# Fitting a nanobody to S100-A10

The site on protein S100-A10 poses a problem of mixed chemistry: a largely helical surface sets nonpolar side chains among acids, lysines and amides. A binder has to cover the greasy parts without burying polar groups that lack partners.

Target sequence: MPSQMEHAMETMMFTFHKFAGDKGYLTKEDLRVLTEKEFPGFLENQKDPLAVDKIMKDLDQCRDGKVGFQSFFSLIAGLTIACNDCFVVHMKQKGKK

Starting nanobody: QVQLVESGGGLVQAGGSLRLSCAASGITSITIEEGWYRQAPGKERELVAGIISIGGSTYYADSVKGRFTISRDNAKNTVYLQMNSLKPEDTAVYYCAARSLLGREFNYWGQGTQVTVSS

The predicted pose of the binder on its target:
Amino acid sequence: MPSQMEHAMETMMFTFHKFAGDKGYLTKEDLRVLTEKEFPGFLENQKDPLAVDKIMKDLDQCRDGKVGFQSFFSLIAGLTIACNDCFVVHMKQKGKK
Amino acid sequence: QVQLVESGGGLVQAGGSLRLSCAASGITSITIEEGWYRQAPGKERELVAGIISIGGSTYYADSVKGRFTISRDNAKNTVYLQMNSLKPEDTAVYYCAARSLLGREFNYWGQGTQVTVSS
């Protein structure tokens, strides 16, 4: 059976390809649908009608309108780093390190 | 282009309350985390509170936990810090900060607002 980390990696890969389809990249609209389904609290907390445009701008550094897996992983990394900032403070306060 | 502007600082009696506001304008990158830091004279800047966009979780320094509350106005791109039960050791310049999606650390900072708590 795959480990929990291997499951997490598989989930990220399957999620990307679910929304990218056979073309192998996300368009802005694919990115919108992905973020709505997989990160629903994120978009609601932004309350910015241009949120997806800004995410696309940040991730599409080649400016070809395509978000590949590496750029998608950068989105995941950014969100995870924010969560980790919160997690580290909470764990320190628990005193159970 | 991006500006974070703090307001609400001032002089307050120990045991009192203040509410700081941080208004953001001109943001062209998505921001995923906001926070408040403070710096007292002769000390390093330290974390006070943070809030993350995904899930909305908050975190606080030990010295302010239970007394301070960070929040975000969903409609206004404004972050607040409600400071209750203030103590003289809370005296500092308070800075609002934000982090963009690809930023390694907080990469947007306000000018700061002075909070002075008298005994």

Every structure and binding outcome here is a computational prediction, not a measurement. Residues are numbered sequentially along each chain, without an antibody numbering scheme. Each step mutates the best design so far and is compared with it.

## The binding loops around the target's Phe42 and Leu75

Problem 1. The binder's Ile54 rests on the target's Phe39 and Phe42, and its Leu101 on Leu59, Leu75 and Gly78. What does I54V/L101F do?

Solution. The variant ranks far worse and yields no reliable complex. Valine may cover too little, or phenylalanine may crowd its site; the pair cannot tell us which.

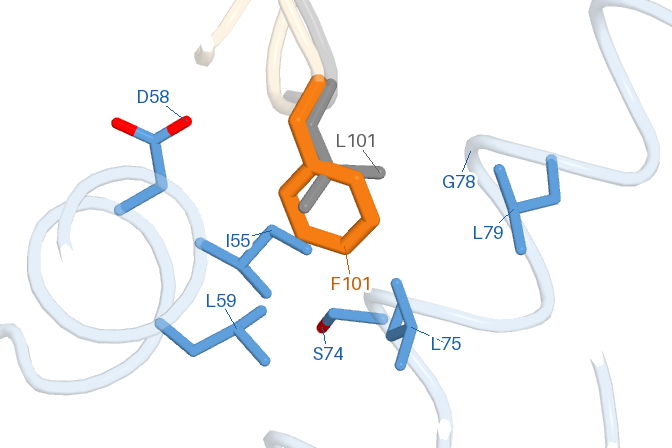
L101F on the earlier pose, near the target's Leu59, Leu75 and Gly78, with the old side chain gray, the new one orange and target residues blue. In every panel, a dashed line is a polar contact in that particular model; some don't hold up in repeat predictions, and the text doesn't count them.

Problem 2. The binder's Ile30 lies against the target's Gln46, Ala51, Lys54 and Ile55. The backbones of binder residues 30 and 58 hydrogen-bond to the target's Asp58 and His90, respectively. How does I30Q/T58Q fare?

Solution. Predicted binding is greatly reduced, and the docking is uncertain. An amide may suit Ile30's snug site poorly, though T58Q could contribute.

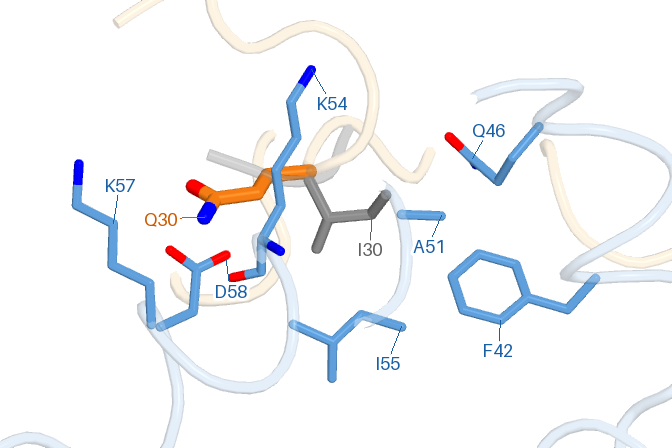
I30Q on the earlier pose, near the target's Ala51, Lys54 and Ile55.

Problem 3. The binder's Ser53 touches the target's Phe42 and hydrogen-bonds to Gln46 and, through its backbone, Asn45. What follows from S53M?

Solution. It ranks better and is carried forward. Methionine gives up the Gln46 bond but keeps the other contacts, while the binder's Ile54 shifts from the target's Phe42 to Leu79. Nonpolar cover beside Phe42 probably outweighs the lost bond.

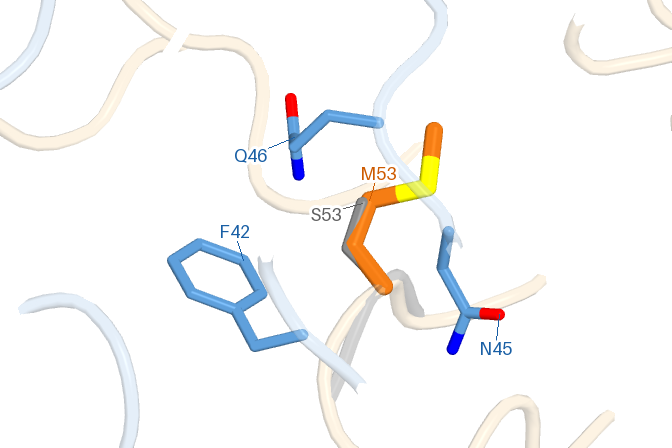
S53M with the target's Phe42, Asn45 and Gln46.

## The helix around the target's Asp85

Problem 4. The binder's Glu33 packs against the target's Ala82 and Asp85, placing two negative charges together. What is the effect of E33F?

Solution. The design ranks much worse, with no dependable binding pose. The ring may be too bulky, or glutamate may help shape the loop despite the repulsion.

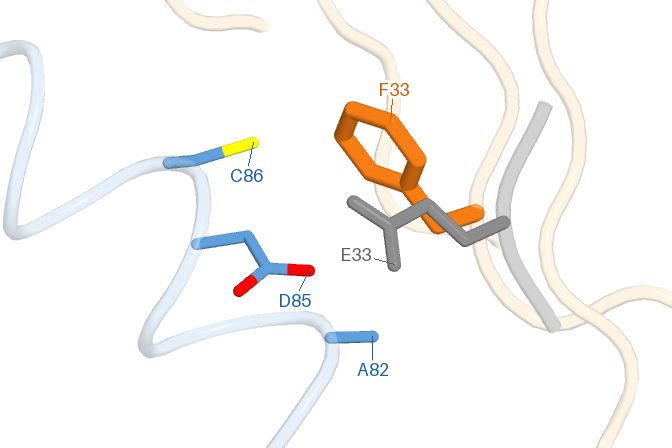
E33F beside the target's Ala82, Asp85 and Cys86.

Problem 5. The binder's Ile52 contacts the target's Ala82 and Cys83. Does I52L matter?

Solution. Predicted binding is essentially unchanged, so isoleucine stays. Leucine also reaches the target's Cys86, but the binder's Ile54 loses Leu79. Either aliphatic shape seems to fit.

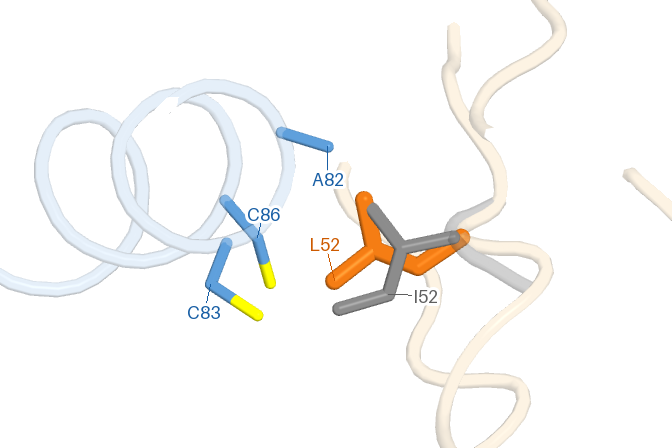
I52L with the target's Ala82, Cys83 and Cys86.

Problem 6. The binder's Tyr59 lies across the target's Asp85, Cys86 and Val89. What happens with Y59T?

Solution. Predicted binding is sharply reduced, and no convincing complex emerges. Threonine is probably too short to span this stretch of helix.

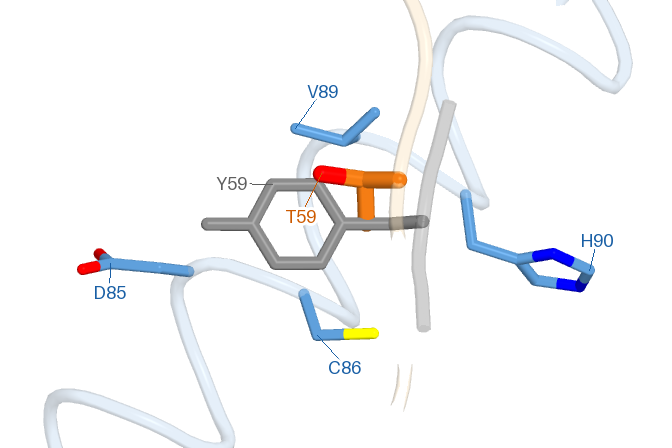
Y59T beside the target's Asp85, Cys86 and Val89.

Problem 7. With the binder's Tyr59 on those same three residues, how does Y59F compare?

Solution. It ranks worse, though less drastically. Phenylalanine keeps all three contacts, so they do not explain the loss. The hydroxyl may suit the polar surroundings.

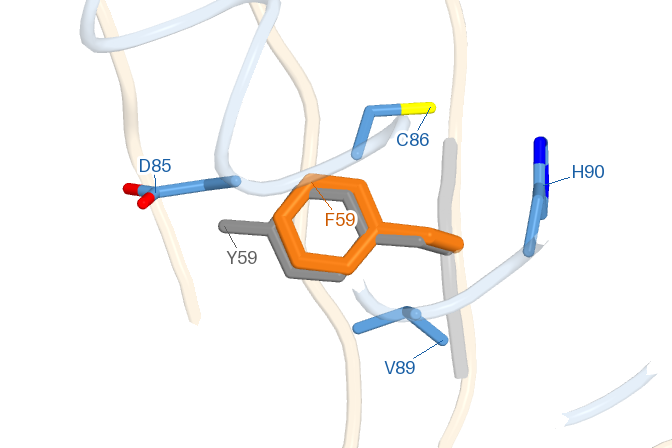
Y59F with the target's Asp85, Cys86, Val89 and His90.

Problem 8. The binder's Arg99 now forms a salt bridge with the target's Asp85. Where does R99L leave the design?

Solution. It ranks about level, and arginine is retained. Leucine only grazes the target's Ile81 and Asp85, while the binder's Ile30 regains a contact with Lys54. The bridge apparently adds little, perhaps because pairing charges costs them their hydration.

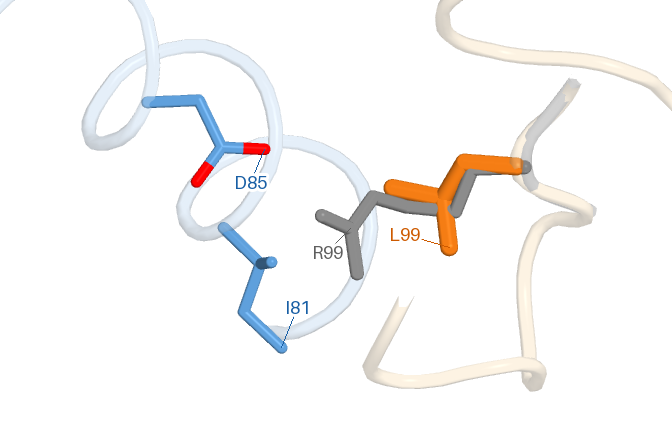
R99L near the target's Ile81 and Asp85.

## CDR1 and its neighbours

Problem 9. The binder's Thr31 makes a backbone hydrogen bond to the target's Gln46, and its Ile32 sits among Phe42, Gly78, Leu79 and Ala82. What comes of T31L/I32F?

Solution. The pair ranks far worse and cannot be placed with confidence. A ring at position 32 may overfill the space between helices, although neither mutation is tested alone.

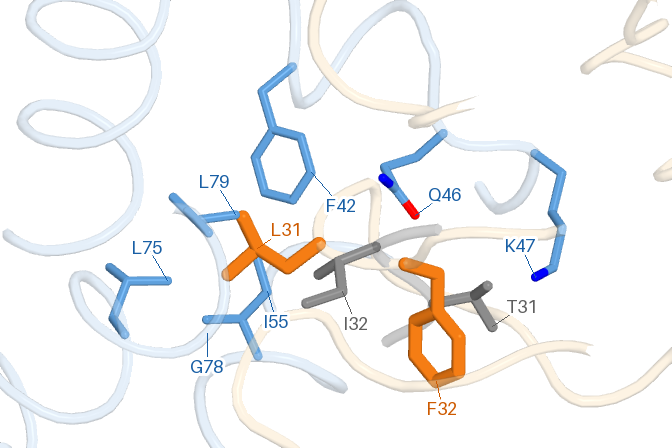
T31L/I32F on the earlier pose, near the target's Phe42, Gln46 and Leu79.

Problem 10. The binder's Ile32 has those same contacts, and its Ile54 touches the target's Phe39 and Leu79. What about I32T/I54L?

Solution. Predicted binding is improved, and both mutations are kept. Thr32 packs only against the target's Phe42, which the binder's Leu54 and Ile30 now reach too. The binder's Ile30 and Ile52 also pick up the target's Lys54 and Cys86, respectively. Together, the mutations may let the loops settle more closely.

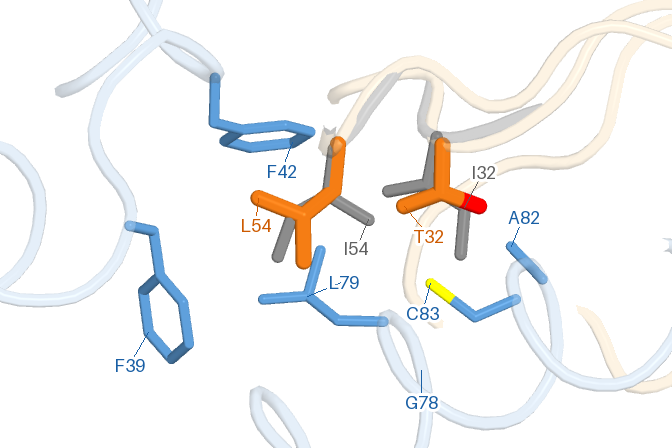
I32T/I54L with the target's Phe39, Phe42 and Leu79.

Problem 11. The binder's Ile30 now nestles among the target's Phe42, Gln46, Ala51, Lys54 and Ile55. How does I30M perform?

Solution. It ranks far worse, without a trustworthy pose. Methionine is also nonpolar, so this site probably selects for isoleucine's compact, branched shape.

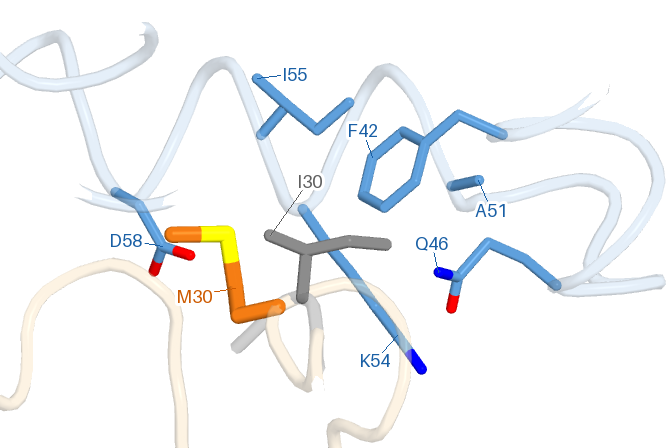
I30M on the earlier pose, near the target's Phe42, Ala51 and Ile55.

Problem 12. The binder's Thr28 hydrogen-bonds to the target's Lys57, and the backbone of its Thr31 to Gln46. What does T28Q/T31I bring?

Solution. This variant ranks better and becomes the best design so far. Gln28 merely brushes the target's Lys54 and Lys57, and Ile31 brushes Phe42 and Gln46. Such light contacts do not account for the gain.

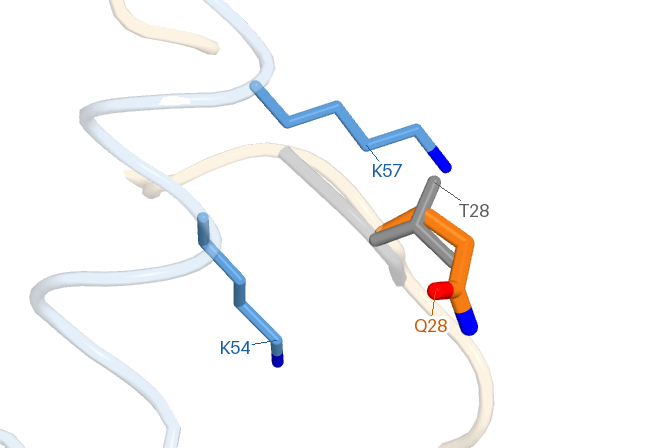
T28Q near the target's Lys54 and Lys57.

Problem 13. The binder's Ser29 hydrogen-bonds to the target's Asp58, while its Leu54 covers Phe39, Phe42 and Leu79. What results from S29H/L54I?

Solution. Predicted binding is reduced. His29 keeps the bond and adds packing against the target's Asp58, but Ile54 holds only Phe39. Lost nonpolar cover is a plausible cause, though histidine may share the responsibility.

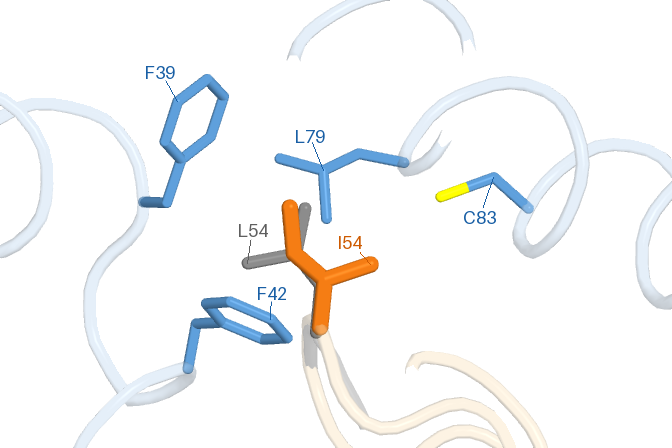
L54I with the target's Phe39, Phe42 and Leu79.

Problem 14. The backbone of the binder's Ile27 hydrogen-bonds to the target's Lys54, and its Arg99 pairs with Asp85. How does I27V/R99E rank?

Solution. It ranks much worse. Val27 scarcely meets the target's Lys54, Glu99 brings a negative charge near Asp85, and the binder's Thr58 loses its bond to His90. Since leucine is tolerated at position 99, repulsion is likelier to matter than the missing bridge, with I27V possibly contributing.

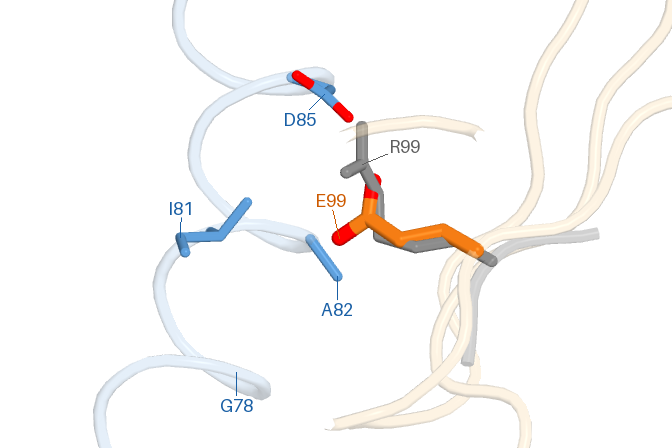
R99E near the target's Ile81, Ala82 and Asp85.

Problem 15. The binder's Ile30 still fills its site by the target's Ile55, while its Thr32 lightly touches Phe42, Gly78, Leu79 and Ala82. What does I30E/T32W change?

Solution. Predicted binding is greatly reduced, and no credible pose is found. Glutamate could bury a charge near the target's Asp58, and tryptophan could crowd the helices. Either might suffice.

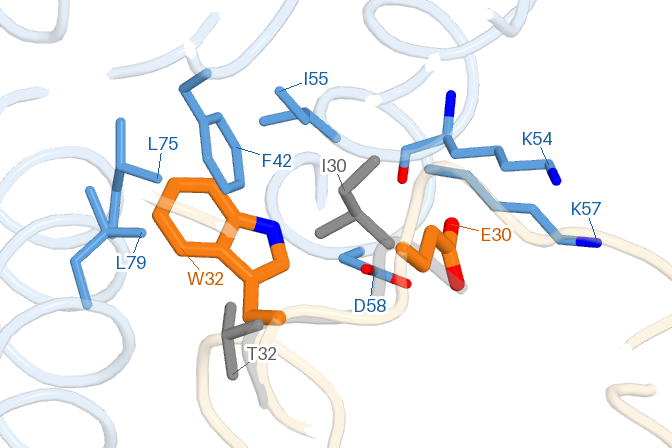
I30E/T32W on the earlier pose, near the target's Phe42, Ile55, Asp58 and Leu79.

## CDR2 and CDR3 along the target's Ser74 to His90

Problem 16. The binder's Gly55 has no consistent contact with the target. What happens with G55W?

Solution. The design ranks better, and tryptophan is adopted. It packs against the target's Cys83, although the binder's Leu54 loses Leu79. The indole probably covers nonpolar surface that glycine leaves open.

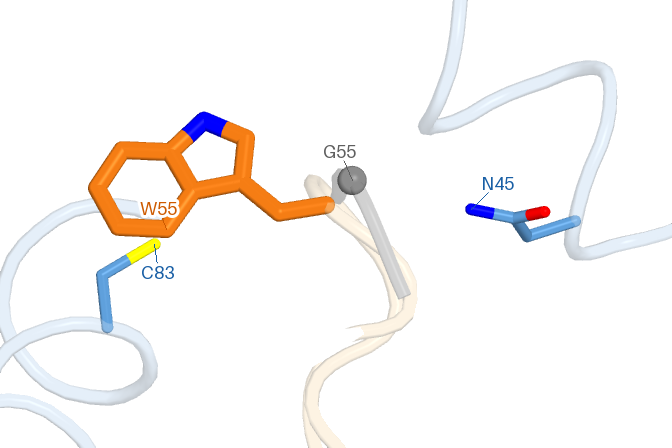
G55W with the target's Asn45 and Cys83.

Problem 17. The binder's Tyr59 spans the target's Asp85, Cys86 and Val89, and its Phe106 skims Asp85. How does Y59T/F106A fare?

Solution. It ranks far worse. Thr59 retains only the target's Cys86, Ala106 makes no lasting contact, and other binder residues lose Phe42, Ala82 and His90. Step 6 suggests that Y59T alone could explain this.

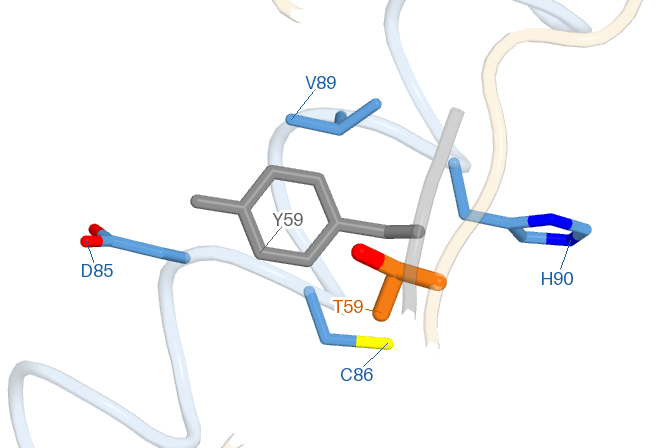
Y59T with the target's Asp85, Cys86, Val89 and His90.

Problem 18. The binder's Ile52 now packs against the target's Ala82, Cys83 and Cys86. What is the result of I52R?

Solution. Predicted binding is severely reduced, leaving the complex unresolved. A long, charged side chain probably fits poorly on a nonpolar patch that accepts isoleucine or leucine.

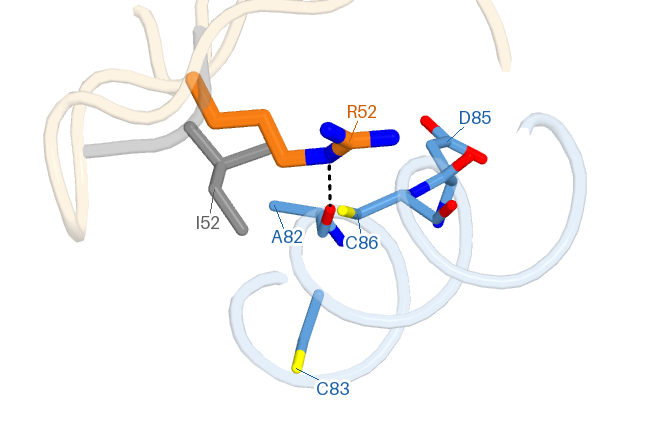
I52R beside the target's Ala82, Cys83 and Cys86.

Problem 19. The binder's Ser57 grazes the target's Cys86, and its Leu101 sits on Leu59, Leu75 and Gly78. What does S57M/L101Q do?

Solution. The pair ranks far worse. Met57 only skims the target's Cys86 and His90. Gln101 keeps Leu75 and hydrogen-bonds to the backbone of Ser74, but loses Leu59 and Gly78, and the binder's Met53 and Leu54 also shed contacts. The new bond probably cannot repay the lost packing, though the mutations are not separated.

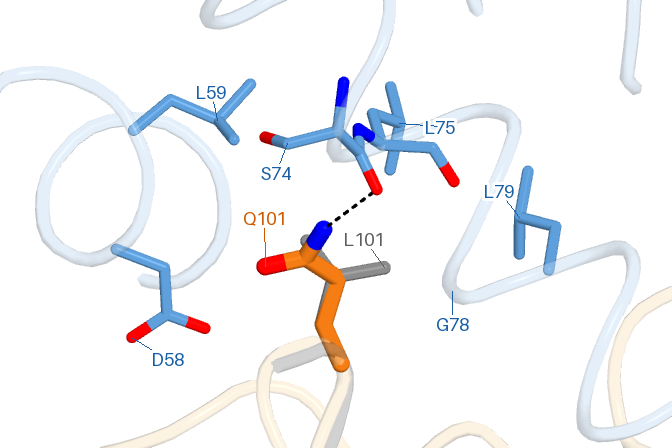
L101Q with the target's Leu59, Ser74, Leu75 and Gly78.

## What the target wants from a binder

The best design overall comes from step 16 and carries T28Q/T31I/I32T/S53M/I54L/G55W. It ranks far better than the start, and its interface is predicted with confidence.

Final nanobody: QVQLVESGGGLVQAGGSLRLSCAASGIQSIITEEGWYRQAPGKERELVAGIIMLWGSTYYADSVKGRFTISRDNAKNTVYLQMNSLKPEDTAVYYCAARSLLGREFNYWGQGTQVTVSS

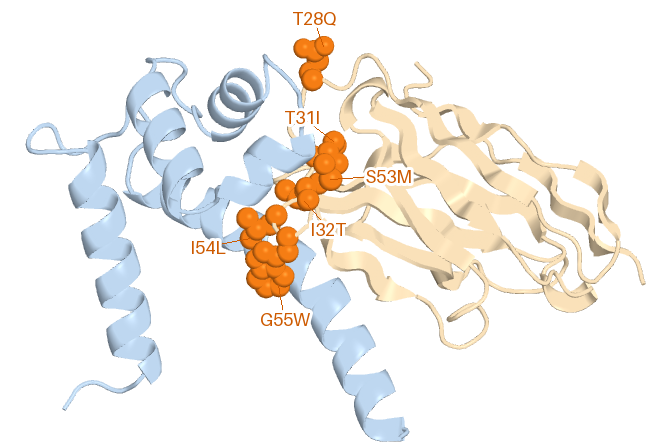
The final complex, with the target pale blue, the binder pale orange and the mutated side chains as orange spheres.

The predictions favor well-fitted nonpolar side chains at the binder's main contacts: isoleucine at 30 by the target's Ile55, isoleucine or leucine at 52 by Ala82, methionine at 53 by Phe42, and tryptophan at 55 on Cys83. Binder position 59 prefers tyrosine across the target's Asp85, Cys86 and Val89. Paired mutations point more tentatively to a small residue at binder position 32 and leucines at 54 and 101.

Around this core, the model retains hydrogen bonds to the target's Asn45, Gln46, Lys54, Asp58, His90 and Gln93, many through the binder's backbone. The salt bridge from the binder's Arg99 appears optional.

The predictions disfavor replacing the binder's Ile30, shortening Tyr59, or placing arginine at 52 or phenylalanine at 33. With less certainty, they also warn against large rings at binder position 32, an acid at 99, and either phenylalanine or glutamine at 101.